User: How does a binder grip a long helical surface where leucines and isoleucines are interspersed with amides and charges? It has to cover the greasy groups without stranding the polar ones. The target is holin from Listeria fleischmannii.

Target sequence: MIDEQLFNQVLLGGGSLLTAYLTHKAATSKIRSSESIAFSQERTKLLDRYEGQIQTMKNIIETIQEQNNELKQDIYKLEREKKSA

Starting minibinder: LKERIERIVEKAAANAAKAAEQVAKIVEENKGDEGFEMLEPPVKRIKRALEENRFQIERLLSL

In silico complex, binder last:
């Protein structure tokens, strides 16, 4: 059984409080080696990661929207079946 | 018929939970980075789509 409060807690768990805590805890050690070429390559890798993550989020949105359309169709059919009974 | 509604709801809720978890993980991975602001619009869209998904699930449970 899936509870509305559990679903909201998952969304809030991805929210600002947890993220701020983890950011503070994890982020202090950075690569500060004097390697300007390596630093440029690392920035390029980060941009590739962001682009990939944005694409992943677009795919998730499309999947959820497709499911919503399917749910609407299922509801329509079930409502008609219930009236005919 | 009731069994069909329960099956549809269970599947939809599982997919929504998986999507929410994936998004939370992506946000977590990028929270110290300069790119975090670039992710905010897609995150907002996903939250809205999940809310619509929950609304449809509630309609199904009302049948």
């Amino acid at each position: 059984m899936i509870d509305e409060q559990l679903f909201n807690q998952v969304l809030l768990g991805g929210g600002s409080l947890l993220t701020a805590y983890l950011t503070h805890k994890a982020a202090t050690s950075k690569i500060r080696s004097s390697e300007s070429i390596a630093f440029s390559q690392e920035r390029t890798k980060l941009l590739d990661r962001y682009e990939g993550q944005i694409q992943t989020m677009k795919n998730i949105i499309e999947t959820i929207q497709e499911q919503n359309n399917e749910l609407k169709q299922d509801i329509y059919k079930l409502e008609r079946e219930k009236k005919s009974a | 018929l009731k069994e069909r509604i329960e099956r549809i709801v269970e599947k939809a809720a599982a997919n929504a939970a998986k999507a929410a978890e994936q998004v939370a993980k992506i946000v977590e991975e990028n929270k110290g980075d300069e790119g975090f602001e670039m992710l905010e619009p897609p995150v907002k869209r996903i939250k809205r789509a999940l809310e619509e998904n929950r609304f449809q699930i509630e309609r199904l449970l009302s049948l």

Expert: The binder lays two helices along that surface. Each mutant is compared with the template, the best design up to that point. All structures and effects here are computed predictions, unconfirmed by experiment.

User: What does I46T/Q56T do?

Expert: In the binder's second helix, Ile46 rests on target Met57, Ile60 and Ile61, and Gln56 on target Leu71, Lys72 and Ile75. The predicted effect is positive, making this the template. Thr46 keeps both isoleucines, while Thr56 keeps Leu71 and hydrogen-bonds to target Asn68. A short hydroxyl side chain may suit that amide, though neither mutation is tested alone.

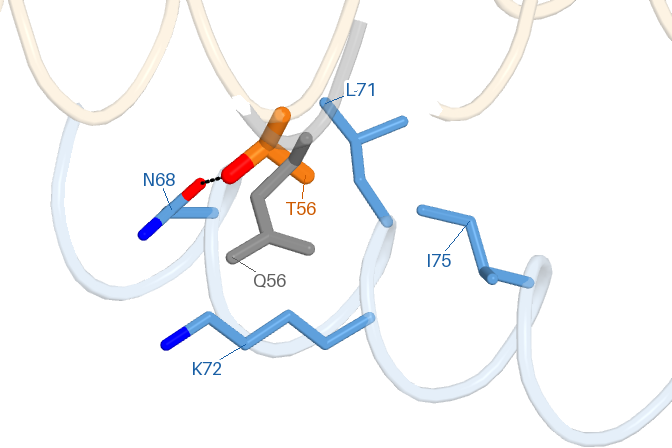
Q56T beside target Asn68, Leu71, Lys72 and Ile75, with the old side chain gray, the new orange and the target blue. Dashes in these pictures mark polar contacts in a single prediction; the text counts only contacts that most of the models share.

User: And A12I/L60F?

Expert: Ala12, in the binder's first helix, sits against target Gln67 and Leu71, while binder Leu60 meets target Ile75. The mutant scores below the template and has no reliable placement. The larger side chains may crowd the interface.

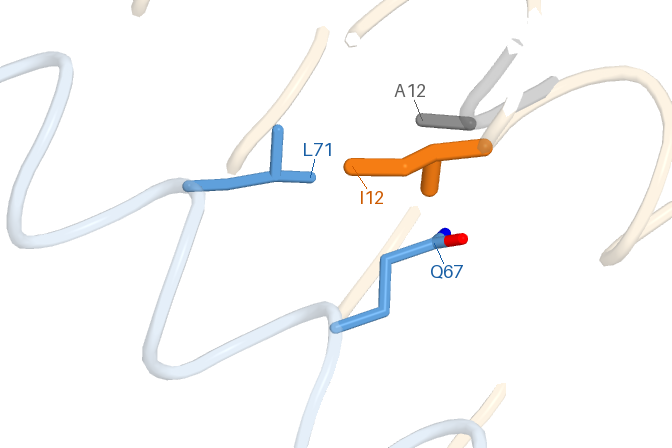
A12I overlaid on the template pose, near target Gln67 and Leu71.

User: What about N30D/G35S/L39F/T56Y?

Expert: Binder Asn30 hydrogen-bonds to target Arg49 and Gln53, Gly35 grazes target Tyr50, Leu39 covers target Tyr50 and Ile54, and Thr56 bonds to target Asn68. The set is predicted to be damaging. Its pose is uncertain, so disrupted hydrogen bonding is only a possibility.

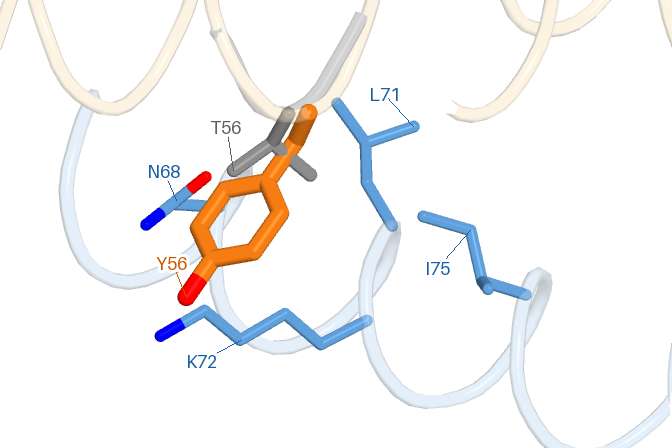
T56Y overlaid on the template pose, near target Asn68, Leu71, Lys72 and Ile75.

User: How does Q22I/L39Q/A49N/T56Y fare?

Expert: Besides binder Leu39 and Thr56, this changes Gln22, which lies on target Ile60, and Ala49, which skims target Ile64. The predicted effect is strongly negative, with no dependable pose. Polar glutamine may be a poor substitute in Leu39's greasy patch.

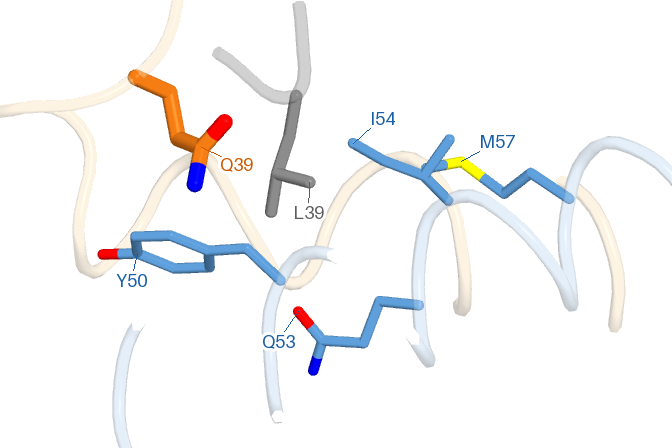
L39Q overlaid on the template pose, near target Tyr50, Gln53, Ile54 and Met57.

User: What happens with I26K/R45L?

Expert: Binder Ile26 leans on target Gln53, Thr56 and Met57, whereas Arg45 hardly reaches target Ile61. The pair scores below the template. Placement is unclear, but partly burying a lysine charge could be costly.

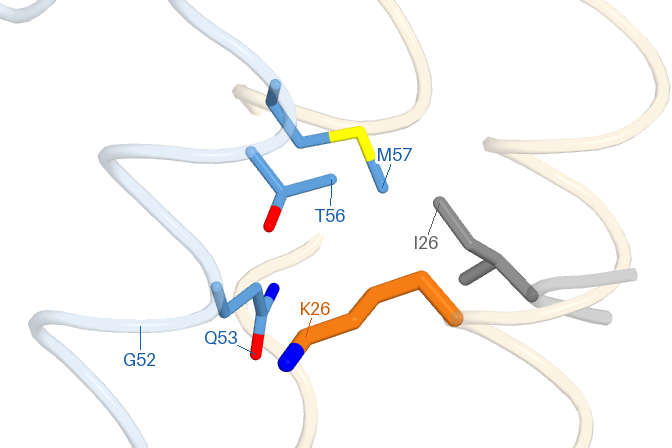
I26K beside target Gln53, Thr56 and Met57.

User: And D33P/M38I/T46I/T56D?

Expert: The binder's loop residue Asp33 forms a salt bridge with target Arg49, Met38 meets target Tyr50, Thr46 touches target Ile60 and Ile61, and Thr56 bonds to target Asn68. Changing them is predicted to be damaging. No trustworthy pose emerges, though losing the salt bridge or the hydroxyl at 56 might contribute.

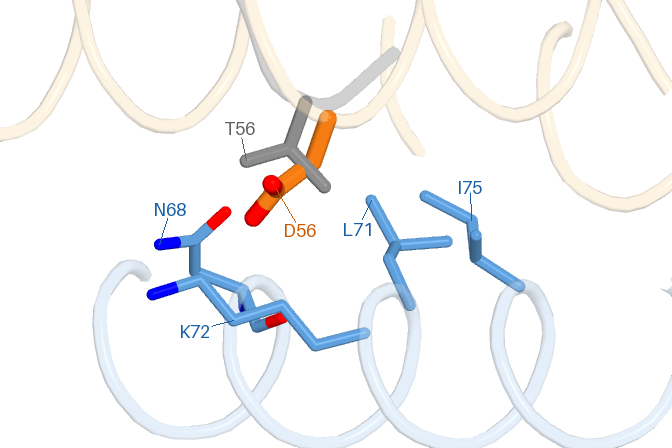
T56D overlaid on the template pose, near target Asn68, Leu71, Lys72 and Ile75.

User: What comes of L1Y/I8F/A16F/L50Q?

Expert: Binder Leu1 brushes target Leu78 and Glu81, and Ile8 meets target Asp74. Binder Leu50 and, marginally, Ala16 touch target Ile64. This mutant scores far below the template and cannot be placed reliably. Added aromatic bulk and a lost hydrophobic contact are plausible causes.

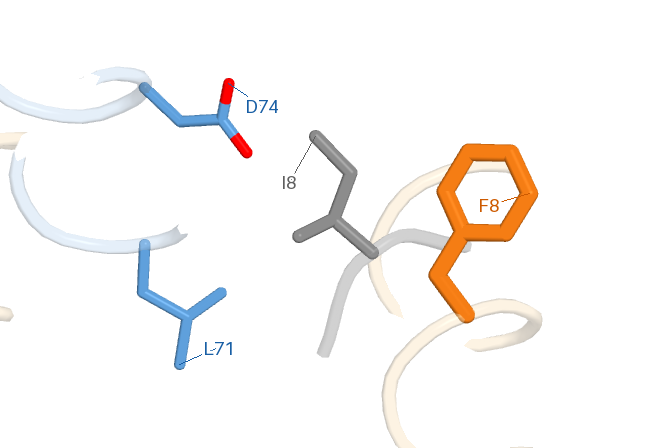
I8F overlaid on the template pose, near target Leu71 and Asp74.

User: How about L1M/E34P?

Expert: Binder Leu1 has only that glancing contact, and Glu34, in the loop, has no steady partner. The predicted effect is strongly positive, and both mutations enter the template. Met1 settles on target Leu78, while Pro34 touches target Leu46 and makes a backbone hydrogen bond to target Tyr50. Proline may stiffen the loop in a useful shape and flexible methionine may fit better, but their shares cannot be separated.

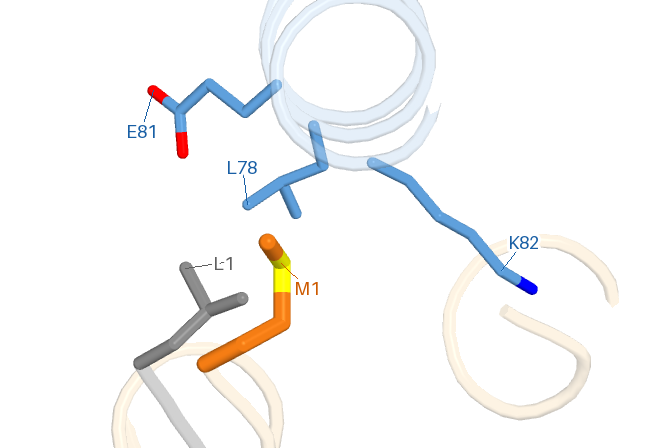
L1M beside target Leu78, Glu81 and Lys82.

User: What does E29Y/N30I/V43A/R59I do?

Expert: Binder Glu29 skims target Gln53, Asn30 bonds to target Arg49, Val43 covers target Met57, and Arg59 lies along target Ile75. The combination is predicted to be severely damaging. Its pose is unresolved, but isoleucine cannot make Asn30's side-chain hydrogen bonds, and alanine probably covers less of Met57.

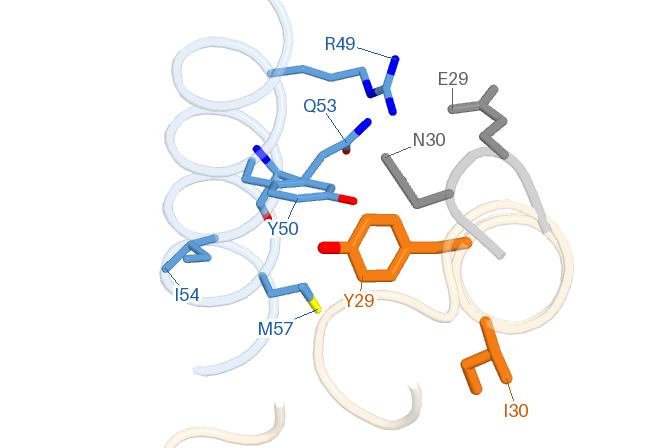
N30I/E29Y overlaid on the template pose, near target Arg49, Tyr50 and Gln53.

User: And D33L/P42E/N53D/I57Q?

Expert: Binder Asp33 pairs with target Arg49, Pro42 touches target Met57, Asn53 meets target Ile64 and bonds to target Gln67, and Ile57 grazes target Leu71. The mutant scores above the template and replaces it. Glu42 reaches across target Ile54, Met57 and Lys58, Asp53 keeps the asparagine's contacts, and Leu33 and Gln57 touch only lightly. Wider coverage from position 42 may help, and the salt bridge appears dispensable in this combination.

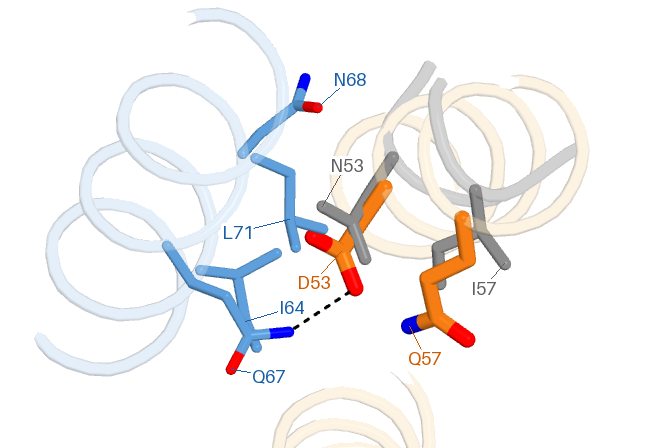
N53D/I57Q beside target Ile64, Gln67, Asn68 and Leu71.

User: What about K44A/R45K?

Expert: Binder Lys44 has no lasting target contact, and Arg45 just reaches target Ile61. The pair is predicted to be tolerated, without gain, so the template stays. The replacements remain equally peripheral, which probably explains it.

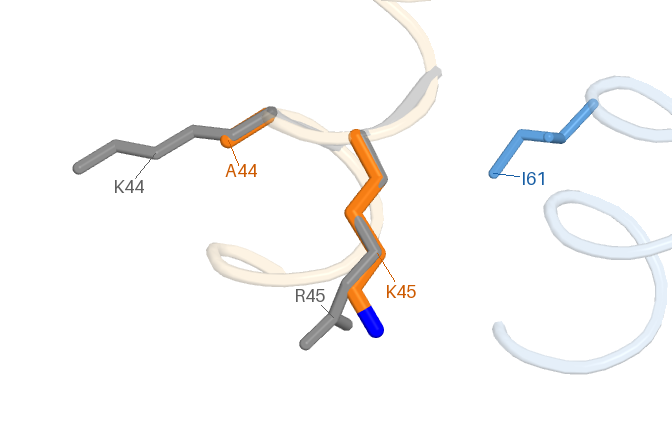
R45K/K44A near target Ile61.

User: And K2R/R45K?

Expert: Binder Lys2 lies off the interface, and Arg45 sits at its rim by target Ile61. The predicted effect is neutral. Both swaps conserve charge, and neither adds a contact.

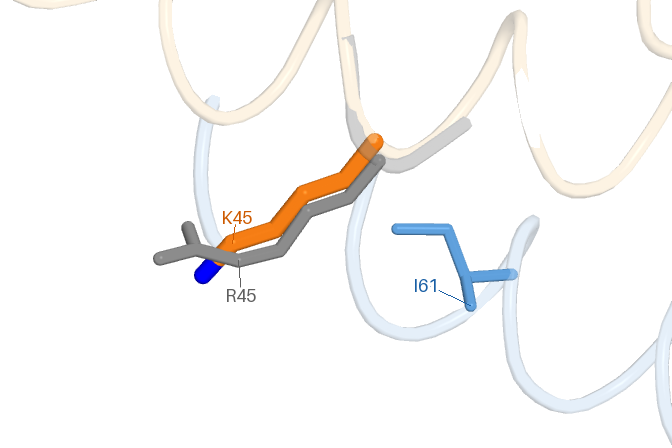
R45K near target Ile61.

User: How does R45K/F55E compare?

Expert: Here the rim mutation joins one at binder Phe55, which has no regular target partner. The mutant scores about level with the template. Glu55 finds no partner either, which may be why such different chemistry passes.

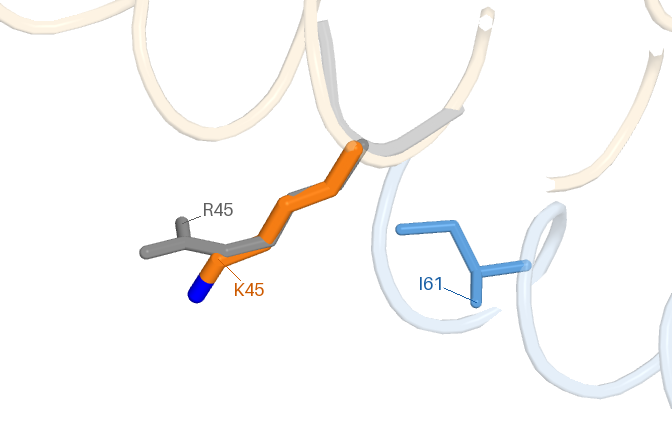
R45K with target Ile61.

User: What of K2R/K25R?

Expert: Neither of these lysines in the binder's first helix engages the target steadily. The exchange is predicted to be tolerated, with no advantage, and the template is unchanged. The arginines also stay out of contact.

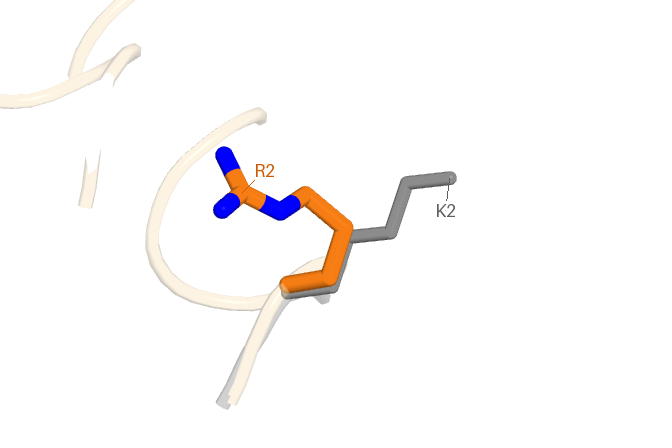
K2R, with no target residue near enough to draw.

User: What happens with A12E/N30L?

Expert: Binder Ala12 touches target Leu71 and Gln67, with a backbone hydrogen bond to the latter. Binder Asn30 bonds to target Arg49 and Gln53. The predicted effect is strongly negative. Leu30 keeps its neighbors but loses the bonds, and Glu12 retains only Leu71. Target Gln67 also loses its bonds to binder Asn15 and Asp53, suggesting that packing cannot replace these polar networks.

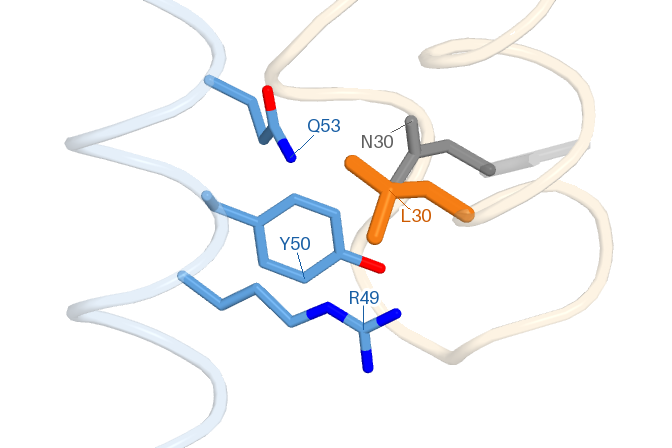
N30L beside target Arg49, Tyr50 and Gln53.

User: And A19L/R45A/A49G/L60Y?

Expert: Binder Ala19 sits on target Ile64 and Leu60 on target Ile75, while Arg45 and Ala49 graze target Ile61. The mutant scores far below the template. Yet Leu19 spreads over target Ile60, Thr63 and Ile64, and Tyr60 gains neighbors and a hydrogen bond to target Asp74. Elsewhere, binder Arg4 loses its salt bridge to target Glu81. The contacts give no clear explanation; bulk may shift the fit, or glycine may loosen the helix.

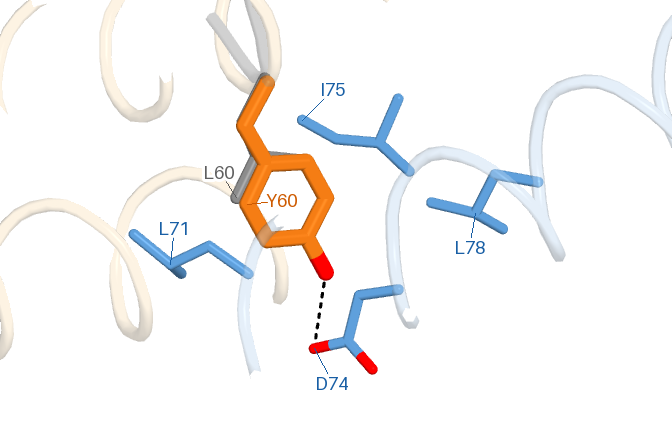
L60Y with the template overlaid on the new pose, near target Leu71, Asp74, Ile75 and Leu78.

User: How about E21S/E42A?

Expert: Binder Glu21 has no stable partner, while Glu42 spans target Ile54, Met57 and Lys58. The predicted effect is neutral, and the template stands. Ala42 keeps Ile54 and Met57, so reaching Lys58 seems unnecessary.

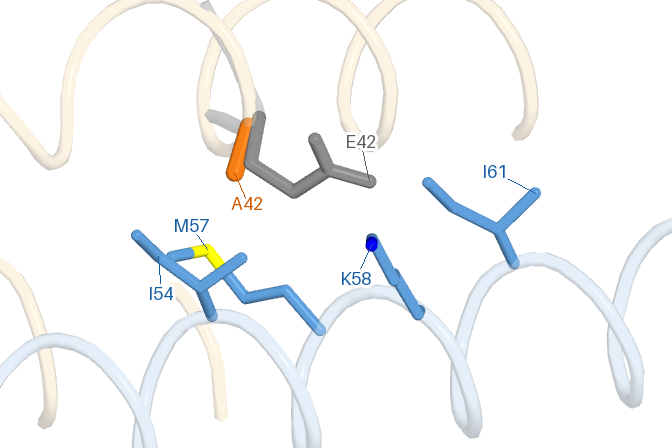
E42A beside target Ile54, Met57, Lys58 and Ile61.

User: What does A19T/E29H do?

Expert: Binder Ala19 faces target Ile64, and Glu29 makes a backbone hydrogen bond to target Arg49. The pair is predicted to be highly damaging. Thr19 adds contact with target Ile60, while His29 loses the bond. That loss may matter, or position 19 may lack room, which would fit the leucine result too.

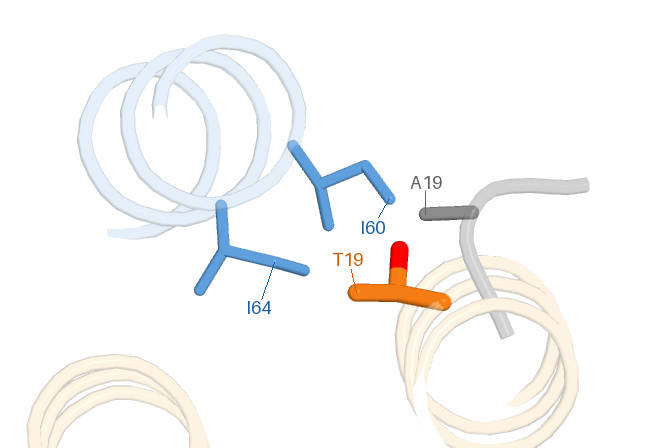
A19T beside target Ile60 and Ile64.

User: And A12L/R45L?

Expert: Binder Ala12 nestles against target Gln67 and Leu71, and Arg45 skirts target Ile61. This scores far below the template, with no credible placement. Every larger residue tried at 12 accompanies a decline, suggesting a tight space, though none is tested alone and R45L also appears only in losing mutants.

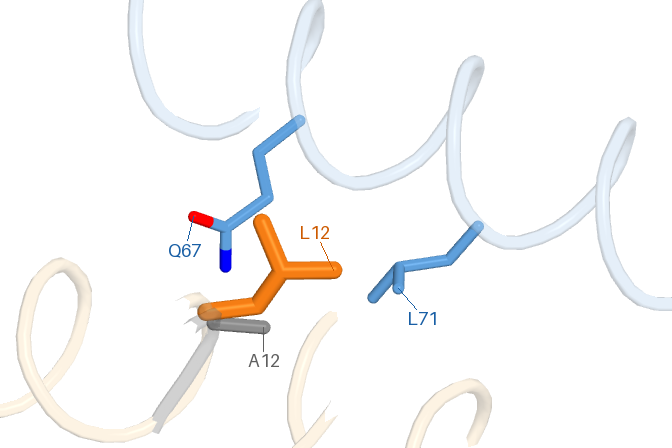
A12L overlaid on the template pose, near target Gln67 and Leu71.

User: Which design is best overall?

Expert: The template carrying L1M/D33L/E34P/P42E/I46T/N53D/Q56T/I57Q scores far above the start, and its interface is predicted with confidence.

Final sequence: MKERIERIVEKAAANAAKAAEQVAKIVEENKGLPGFEMLEPEVKRTKRALEEDRFTQERLLSL

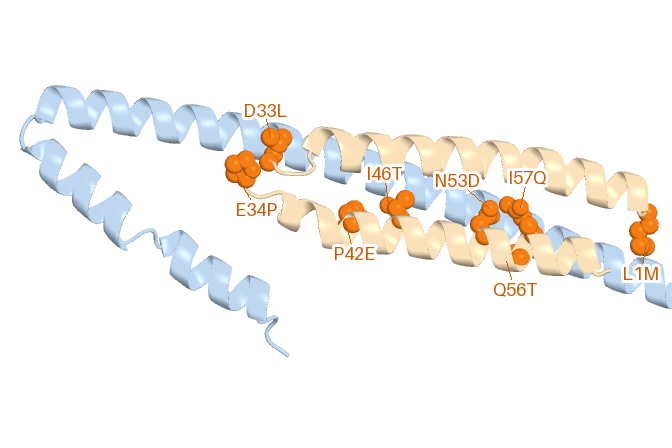
The final complex, with the target pale blue, the binder pale orange and the changed side chains as orange spheres.

User: So what does this target want from a binder?

Expert: The predictions favor nonpolar cover along the whole site. Binder Pro34, Met38, Leu39, Ile26 and Val43 cover the stretch from target Leu46 to Met57, Leu50 meets target Ile64, and Met1, Leu60 and Leu63 gather around target Ile75 and Leu78.

They also favor short polar partners for the polar groups in between: binder Asn30 for target Arg49 and Gln53, binder Asn15 and Asp53 for target Gln67, and binder Thr56 for target Asn68. Alanine is preferred at binder positions 12 and 19. Position 42 accepts glutamate or alanine, and 2, 21, 25, 44 and 55 tolerate the changes tried.

Because the mutations come in groups, these preferences are inferences. The predictions argue against enlarging those two alanines, making Asn30 hydrophobic, putting tyrosine or aspartate at 56, or placing polar side chains at 26, 39 and 50.